# Substitutions in a nanobody directed at a DUF305 domain-containing protein

The nanobody (VHH) covered a helical surface of a DUF305 domain-containing protein from Burkholderiales, where exposed aliphatic side chains lay among charged and polar ones. All structures and binding outcomes were computed, and none was tested experimentally.

Target sequence: MPPAMMSKDSQNMKMDQHSTAMHKSMMSGMDDMKKLPMSGDVDRDFAVMMRAHHQQGVNMAETQLLHGKSAEMKAMAKNIIKAQKKEIAKFDQWLAKQSTR

Starting nanobody: QVQLVESGGGLVQAGGSLRLSCAASGSISNDYVVGWYRQAPGKQRELVAAILSNGSINYADSVKGRFTISRDNAKNTVYLQMNSLKPGDTAVYYCNLIRVSGDDVREYWGQGTQVTVSS

Backbone model:
Amino acid sequence: MPPAMMSKDSQNMKMDQHSTAMHKSMMSGMDDMKKLPMSGDVDRDFAVMMRAHHQQGVNMAETQLLHGKSAEMKAMAKNIIKAQKKEIAKFDQWLAKQSTR
Amino acid sequence: QVQLVESGGGLVQAGGSLRLSCAASGSISNDYVVGWYRQAPGKQRELVAAILSNGSINYADSVKGRFTISRDNAKNTVYLQMNSLKPGDTAVYYCNLIRVSGDDVREYWGQGTQVTVSS
Repeated sequence: MPPAMMSKDSQNMKMDQHSTAMHKSMMSGMDDMKKLPMSGDVDRDFAVMMRAHHQQGVNMAETQLLHGKSAEMKAMAKNIIKAQKKEIAKFDQWLAKQSTR
Repeated sequence: QVQLVESGGGLVQAGGSLRLSCAASGSISNDYVVGWYRQAPGKQRELVAAILSNGSINYADSVKGRFTISRDNAKNTVYLQMNSLKPGDTAVYYCNLIRVSGDDVREYWGQGTQVTVSS
């Protein structure tokens, strides 16, 4: 089945409020990644794309902190946030220093 | 390091409105995730509304369309506007801030404010 033919069964999945919030965060991130403009410079494109990927990871981790029940998964979410926000800052600093030419 | 104080709770008739405030003792920014939770006697604490660090807002289905979460960083305060209140909204309401800076993730909780909705 092509992806455009996703059935009503996937729309009828029993999802609680917490799983729905996580699923929405994931789907939004995938759409954002598709829209990223490509410059043709591999270094700039890597920084832009990986920054966007990390931002979506942070959004999912924050959703886990708000909705999750597992102490272990909450601890993992905190570590993900710390590490990925730090890398986002490094990408931003590198991008700010680059020539627009 | 951050202390949170909720206010604005009280007794209100069904159909009425209340605005809860959560004042933070220190400066807050968009690096904070905001959550409002509630707990009725004999029930588990539940998330009512949240603002993520990217500004995205989420509500529990039971309050969507009736409650509005907001923040005012200049006043170091977060709000929960509660309209069309129902007896089932009776609970202690808690604000929660989570600092999600790159080096540290810290959670802060208020003491809670009682909301009682009478028929």

Residues were numbered sequentially along each chain, without an antibody numbering scheme. In the starting model, binder V33, L47 and A50 gathered around target L66, whose backbone accepted a hydrogen bond from binder Y37. Binder S53 hydrogen-bonded to target E62. In CDR3, I98 rested on target L65, V100 and V105 covered target K78, I81, K82 and K85 between them, and E107 formed a salt bridge with target K78.

Each mutant carried binder substitutions chosen by a script and was compared with the parent sequence, the best design up to that point.

## A50->Y + L52->V

Predicted affinity for A50->Y + L52->V was compromised. In CDR2, A50 had rested against target L66, while L52 had grazed target N59, E62, T63 and L66. The mutant could not be placed reliably. Tyrosine may have crowded L66, but its effect was not separable from the shortening of residue 52.

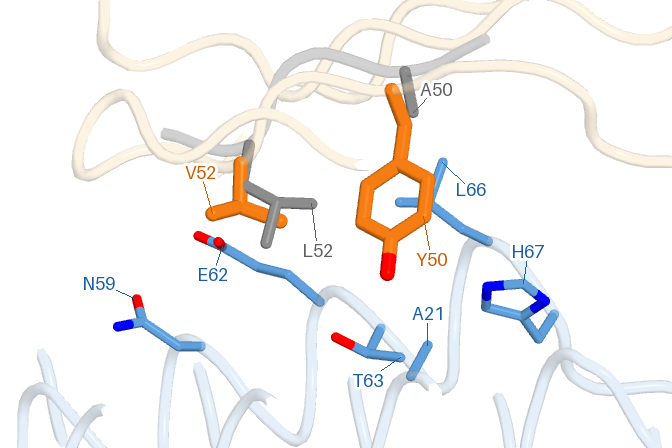
Binder A50->Y + L52->V near target N59, E62, T63 and L66, with old side chains in gray, new ones in orange and target residues in blue. Here and below, any dashes link polar atoms that lie close in one sampled model; some don't hold up in repeat predictions, and the text doesn't count them.

## A50->V + N54->K

Modelled affinity following A50->V + N54->K turned out much lower. No dependable binding mode emerged. Branching at position 50 may have fitted poorly against target L66, or the long, charged lysine may have been unsuitable where CDR2 residue N54 had brushed target Q55 and N59.

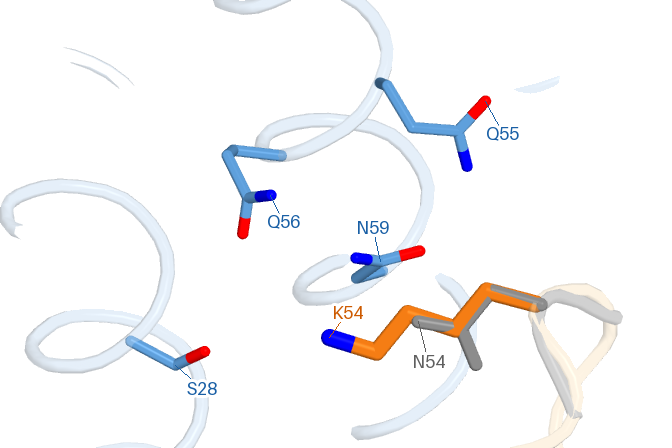
Binder N54->K near target Q55 and N59, with the mutant laid onto the parent's pose.

## S101->T

For the S101->T mutant, predicted affinity rose relative to the parent sequence. This CDR3 serine had only skimmed target K85, whereas threonine also lightly touched target I81 and K82. The added methyl group may have improved the fit or restrained the loop, although such faint contacts explained little. The substitution was carried forward.

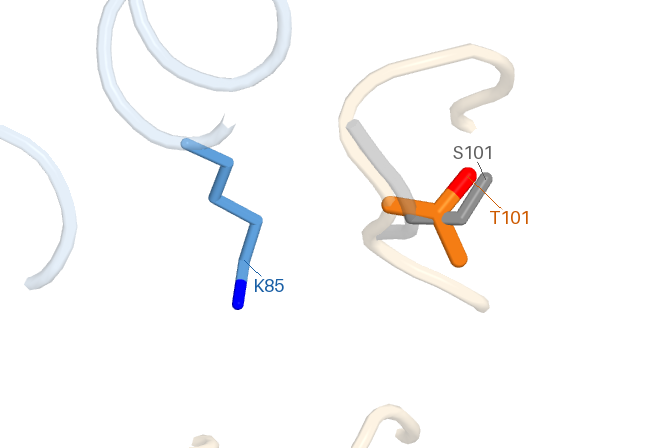
Binder S101->T beside target K85.

## V100->T + G102->A

In the V100->T + G102->A mutant, the modelled interaction was strengthened. V100 had lain against target E62, I81 and K85. Threonine, similar in shape but polar, kept the I81 contact and hydrogen-bonded to K85 through both side chain and backbone. Alanine settled against target K85 and K86, which glycine had hardly reached, and binder D31 gained a salt bridge with K85.

The pair appeared to satisfy both the charged tip and the hydrocarbon stem of K85, though neither substitution could be credited alone. Both joined the parent sequence.

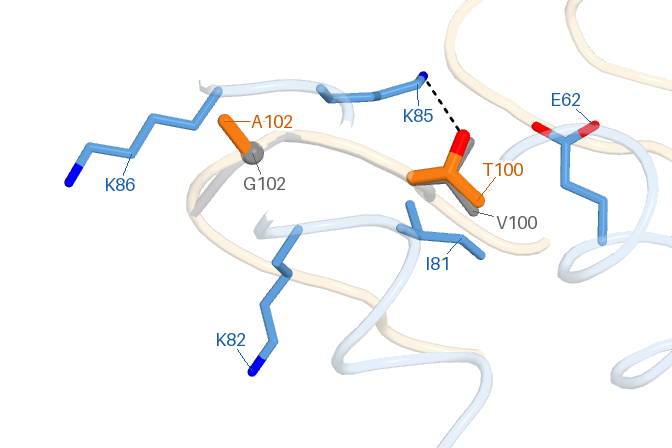
Binder V100->T + G102->A among target E62, I81, K82, K85 and K86.

## I98->W + D104->K

I98->W + D104->K in CDR3 was expected to leave affinity essentially intact. Tryptophan kept the contact with target L65 and extended to target K78, while residue 104 stayed at the fringe of target K82 despite its reversed charge. Binder L52 closed on target E62, and the backbones of binder I57 and D61 hydrogen-bonded to target K24 and Q17, respectively. These additions brought no clear benefit, and the parent was retained.

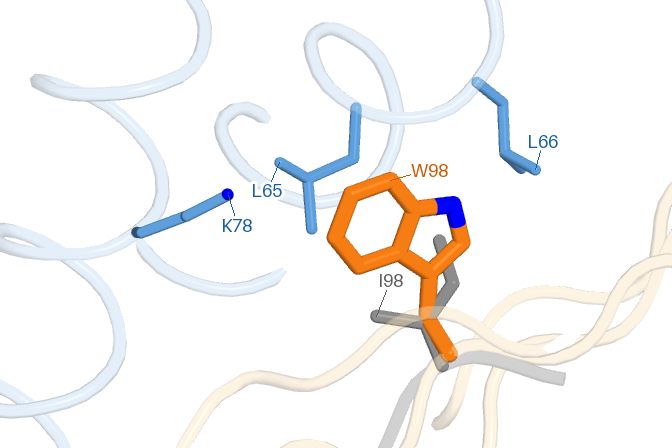
Binder I98->W near target L65, L66 and K78.

## T100->R + T101->I

Predicted affinity for T100->R + T101->I was severely compromised. The mutant had no well-defined position on the target. Arginine replaced the threonine that had engaged target I81 and K85, plausibly bringing excess bulk and a repelling charge to the lysine. Isoleucine, replacing a lightly contacting threonine, may also have contributed.

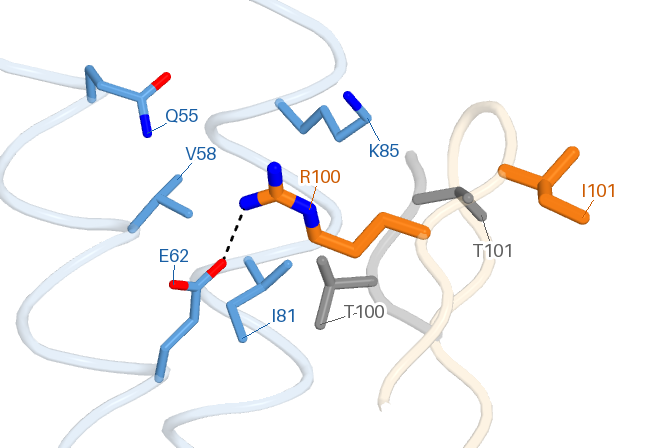
Binder T100->R + T101->I near target E62, I81 and K85.

## A102->F

Computed affinity following A102->F turned out lower. Phenylalanine lay against target K85 and K86 just as alanine had, so the contacts did not explain the decline. A large ring may have been poorly accommodated between exposed, flexible lysines.

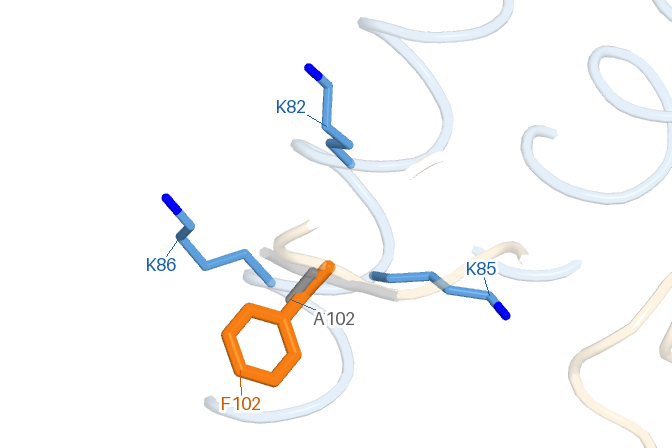
Binder A102->F beside target K82, K85 and K86.

## V33->M

For the V33->M mutant, predicted affinity fell. The longer CDR1 side chain kept target E62 and L66 and added L65. Binder L52 gained contact with target L66, and hydrogen bonds appeared from binder T100 to target E62 and from binder D61 to target Q17. However, the salt bridge between binder D31 and target K85 was lost, suggesting that methionine disturbed the neighboring polar arrangement.

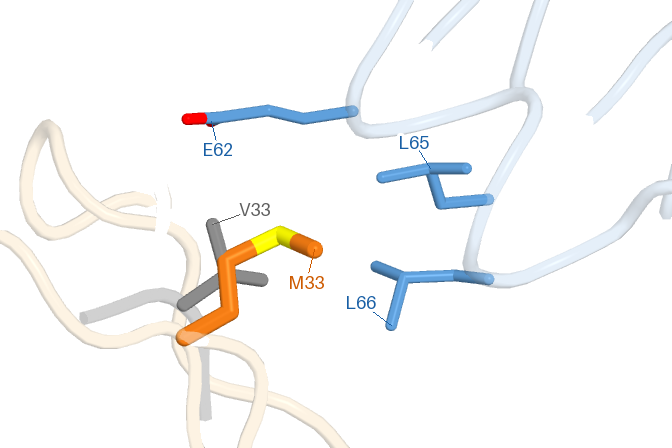
Binder V33->M against target E62, L65 and L66.

## G35->F + A50->F

In the G35->F + A50->F mutant, the modelled interaction was weakened. Both rings pressed against target L66, which A50 had contacted and CDR1 residue G35 had only grazed. Binder T100 gained a hydrogen bond to target E62. Aromatic rings generally suit leucine, but this pair may have overfilled an already enclosed site.

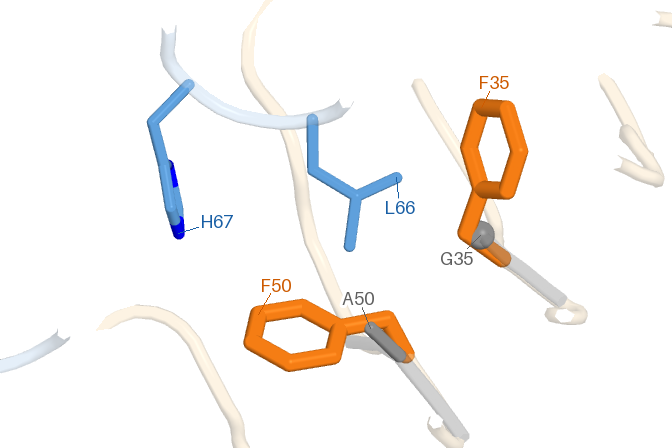
Binder G35->F + A50->F near target L66 and H67.

## T101->I + V105->S

T101->I + V105->S was expected to lower affinity sharply. Residue 101 lost steady contact with the target. Residue 105 gave up target I81 and K82, keeping only K78, to which its backbone now hydrogen-bonded.

The nanobody shifted, losing the links from binder D31 and the T100 backbone to target K85, and from binder N54 to target N59. New contacts from binder L52, S53 and D103 to target N59, K85 and K82, respectively, did not compensate. Loss of nonpolar cover on I81 was a plausible cause, although T101->I had also been present in an earlier mutant that fared very poorly.

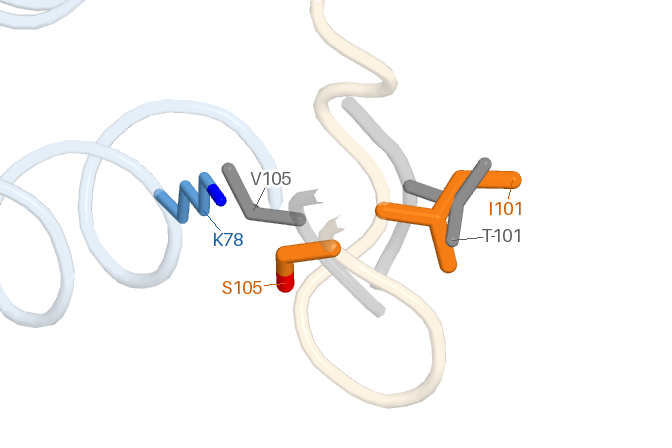
Binder T101->I + V105->S near target K78, with the old binder laid onto the new pose.

## V105->Q

Predicted affinity for V105->Q was compromised. Glutamine kept target K78 and I81 but released K82, and binder T100 traded its side-chain hydrogen bond to target K85 for one to target E62. A compact nonpolar residue probably suited I81 and the adjacent lysine stems better than a flexible amide.

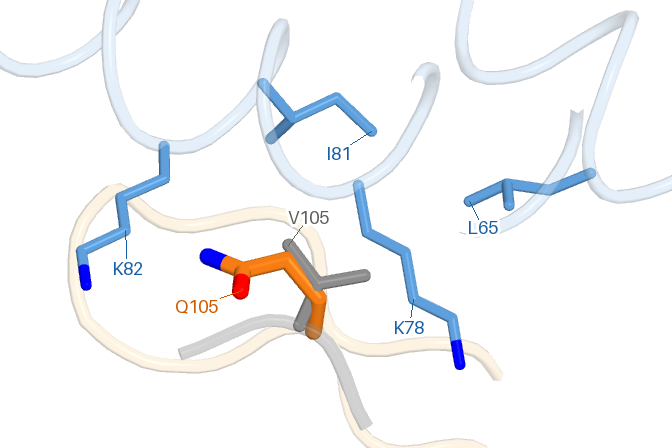
Binder V105->Q near target K78, I81 and K82.

## T100->W

Modelled affinity following T100->W turned out far lower. Tryptophan covered target I81 and K85 but lacked threonine's hydrogen bonds to K85. The binder D31 salt bridge and the binder A102 contacts with target K85 and K86 also disappeared, while the backbones of binder D61 and D103 bonded to target Q17 and K82. The indole seemed too large to preserve the arrangement around K85.

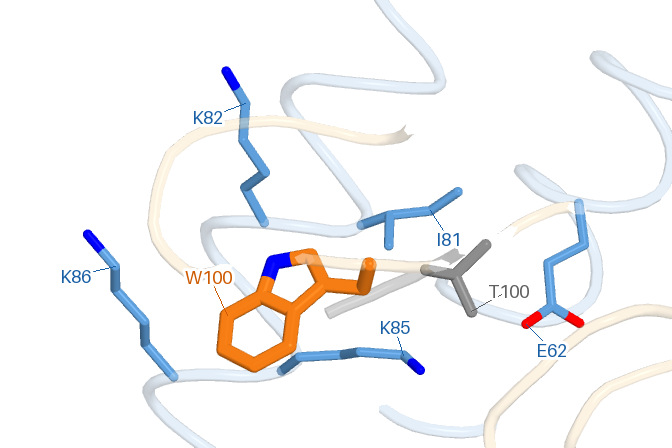
Binder T100->W among target E62, I81, K82, K85 and K86.

## V33->P + S53->I

For the V33->P + S53->I mutant, predicted affinity fell steeply. The model gave no trustworthy complex. Isoleucine removed the CDR2 hydroxyl that had bonded to target E62, and proline may have distorted the backbone where V33 had met target E62 and L66. Either could have been responsible.

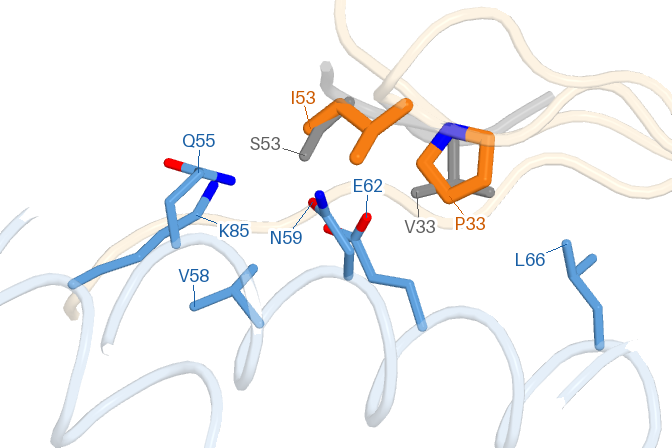
Binder V33->P + S53->I near target N59, E62 and L66.

## G35->R + S53->R

In the G35->R + S53->R mutant, the computed interaction was greatly weakened. Its placement on the target was unresolved. Arginine at position 35 would have introduced bulk and charge beside target L66. At position 53, it could in principle have paired with target E62, but may have been too long to replace serine's close hydrogen bonding.

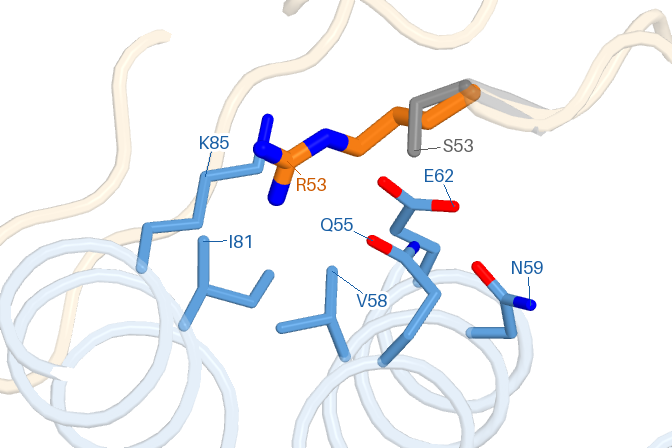
Binder S53->R near target Q55, V58, N59 and E62, with the mutant laid onto the parent's pose.

## G35->A

G35->A was expected to leave affinity about level. Like glycine, alanine only brushed target L66, so a methyl group appeared to be tolerated. The backbone bonds from binder I57 and D61 to target K24 and Q17 reappeared without evident benefit, and the substitution was not kept.

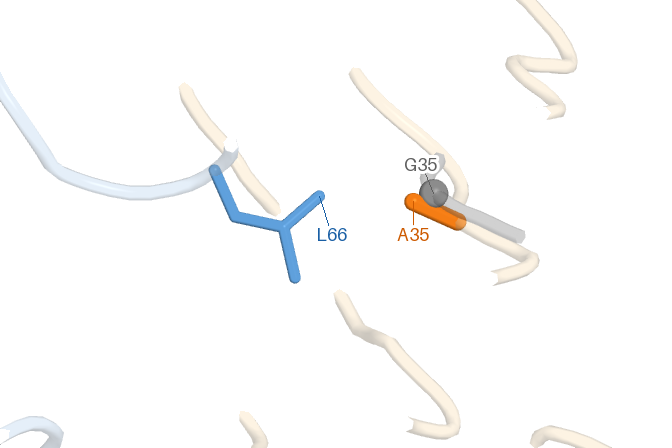
Binder G35->A beside target L66.

## N58->Q + D104->E

Predicted affinity for N58->Q + D104->E was improved. In CDR2, N58 had made no lasting contact, whereas the longer glutamine hydrogen-bonded to target T63 and H67. Residue 104 remained marginal to target K82. The backbone of binder D61 bonded to target Q17, as it had in several mutants that brought no gain. Glutamine's extra reach was the likelier explanation, but it was not tested alone. Both substitutions were kept.

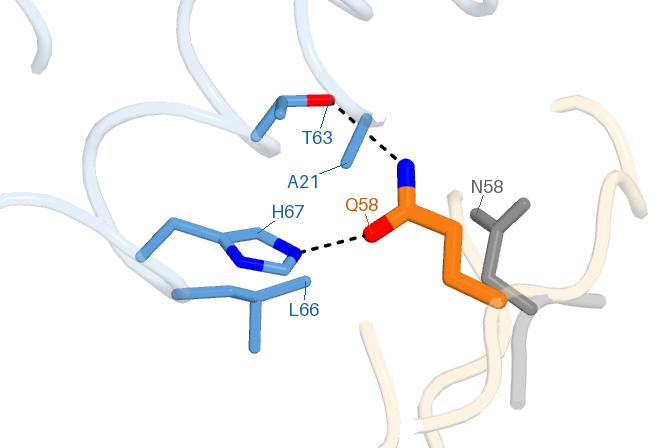
Binder N58->Q near target T63, L66 and H67.

## Final design and target preferences

The best design combined N58->Q, V100->T, S101->T, G102->A and D104->E. It was predicted to bind far better than the starting nanobody, with moderate confidence in the modelled interface.

Final sequence: QVQLVESGGGLVQAGGSLRLSCAASGSISNDYVVGWYRQAPGKQRELVAAILSNGSIQYADSVKGRFTISRDNAKNTVYLQMNSLKPGDTAVYYCNLIRTTADEVREYWGQGTQVTVSS

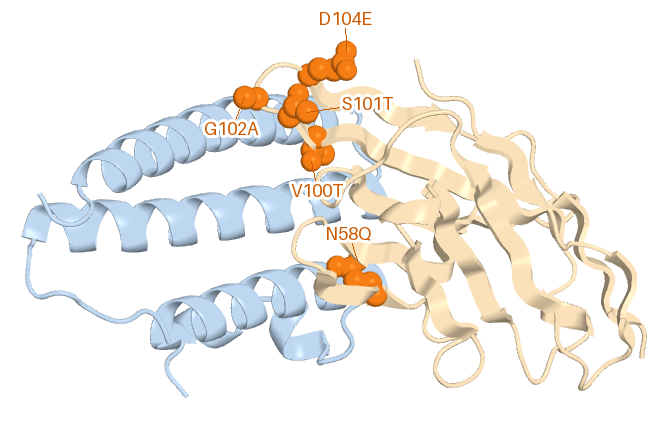
The final complex, with the target in pale blue, the binder in pale orange and side chains that differ from the start as orange spheres.

Around target L65 and L66, the predictions favored a close nonpolar fit from binder V33, L47, A50 and I98, with glycine or alanine at position 35 and Y37 bonding to the L66 backbone. The neighboring target residues N59, E62, T63 and H67 were served by neutral hydrogen-bonding side chains at binder S53, N54 and Q58.

Around target I81 and K85, the predictions favored threonine at binder positions 100 and 101, alanine at 102 and valine at 105, with D31 supplying a counter-charge to K85. Binder positions 98 and 104 appeared more permissive, while binder K64 remained close to the like charge of target K24.

The predictions argued against large side chains at binder positions 33, 100 and 102 and polar ones at 105. On the evidence of paired substitutions only, they also disfavored bulk at 35 and 50 and the loss of serine at 53. Overall, they favored compact side chains that preserved the enclosure of L66 and the hydrogen bonds and salt bridge to K85.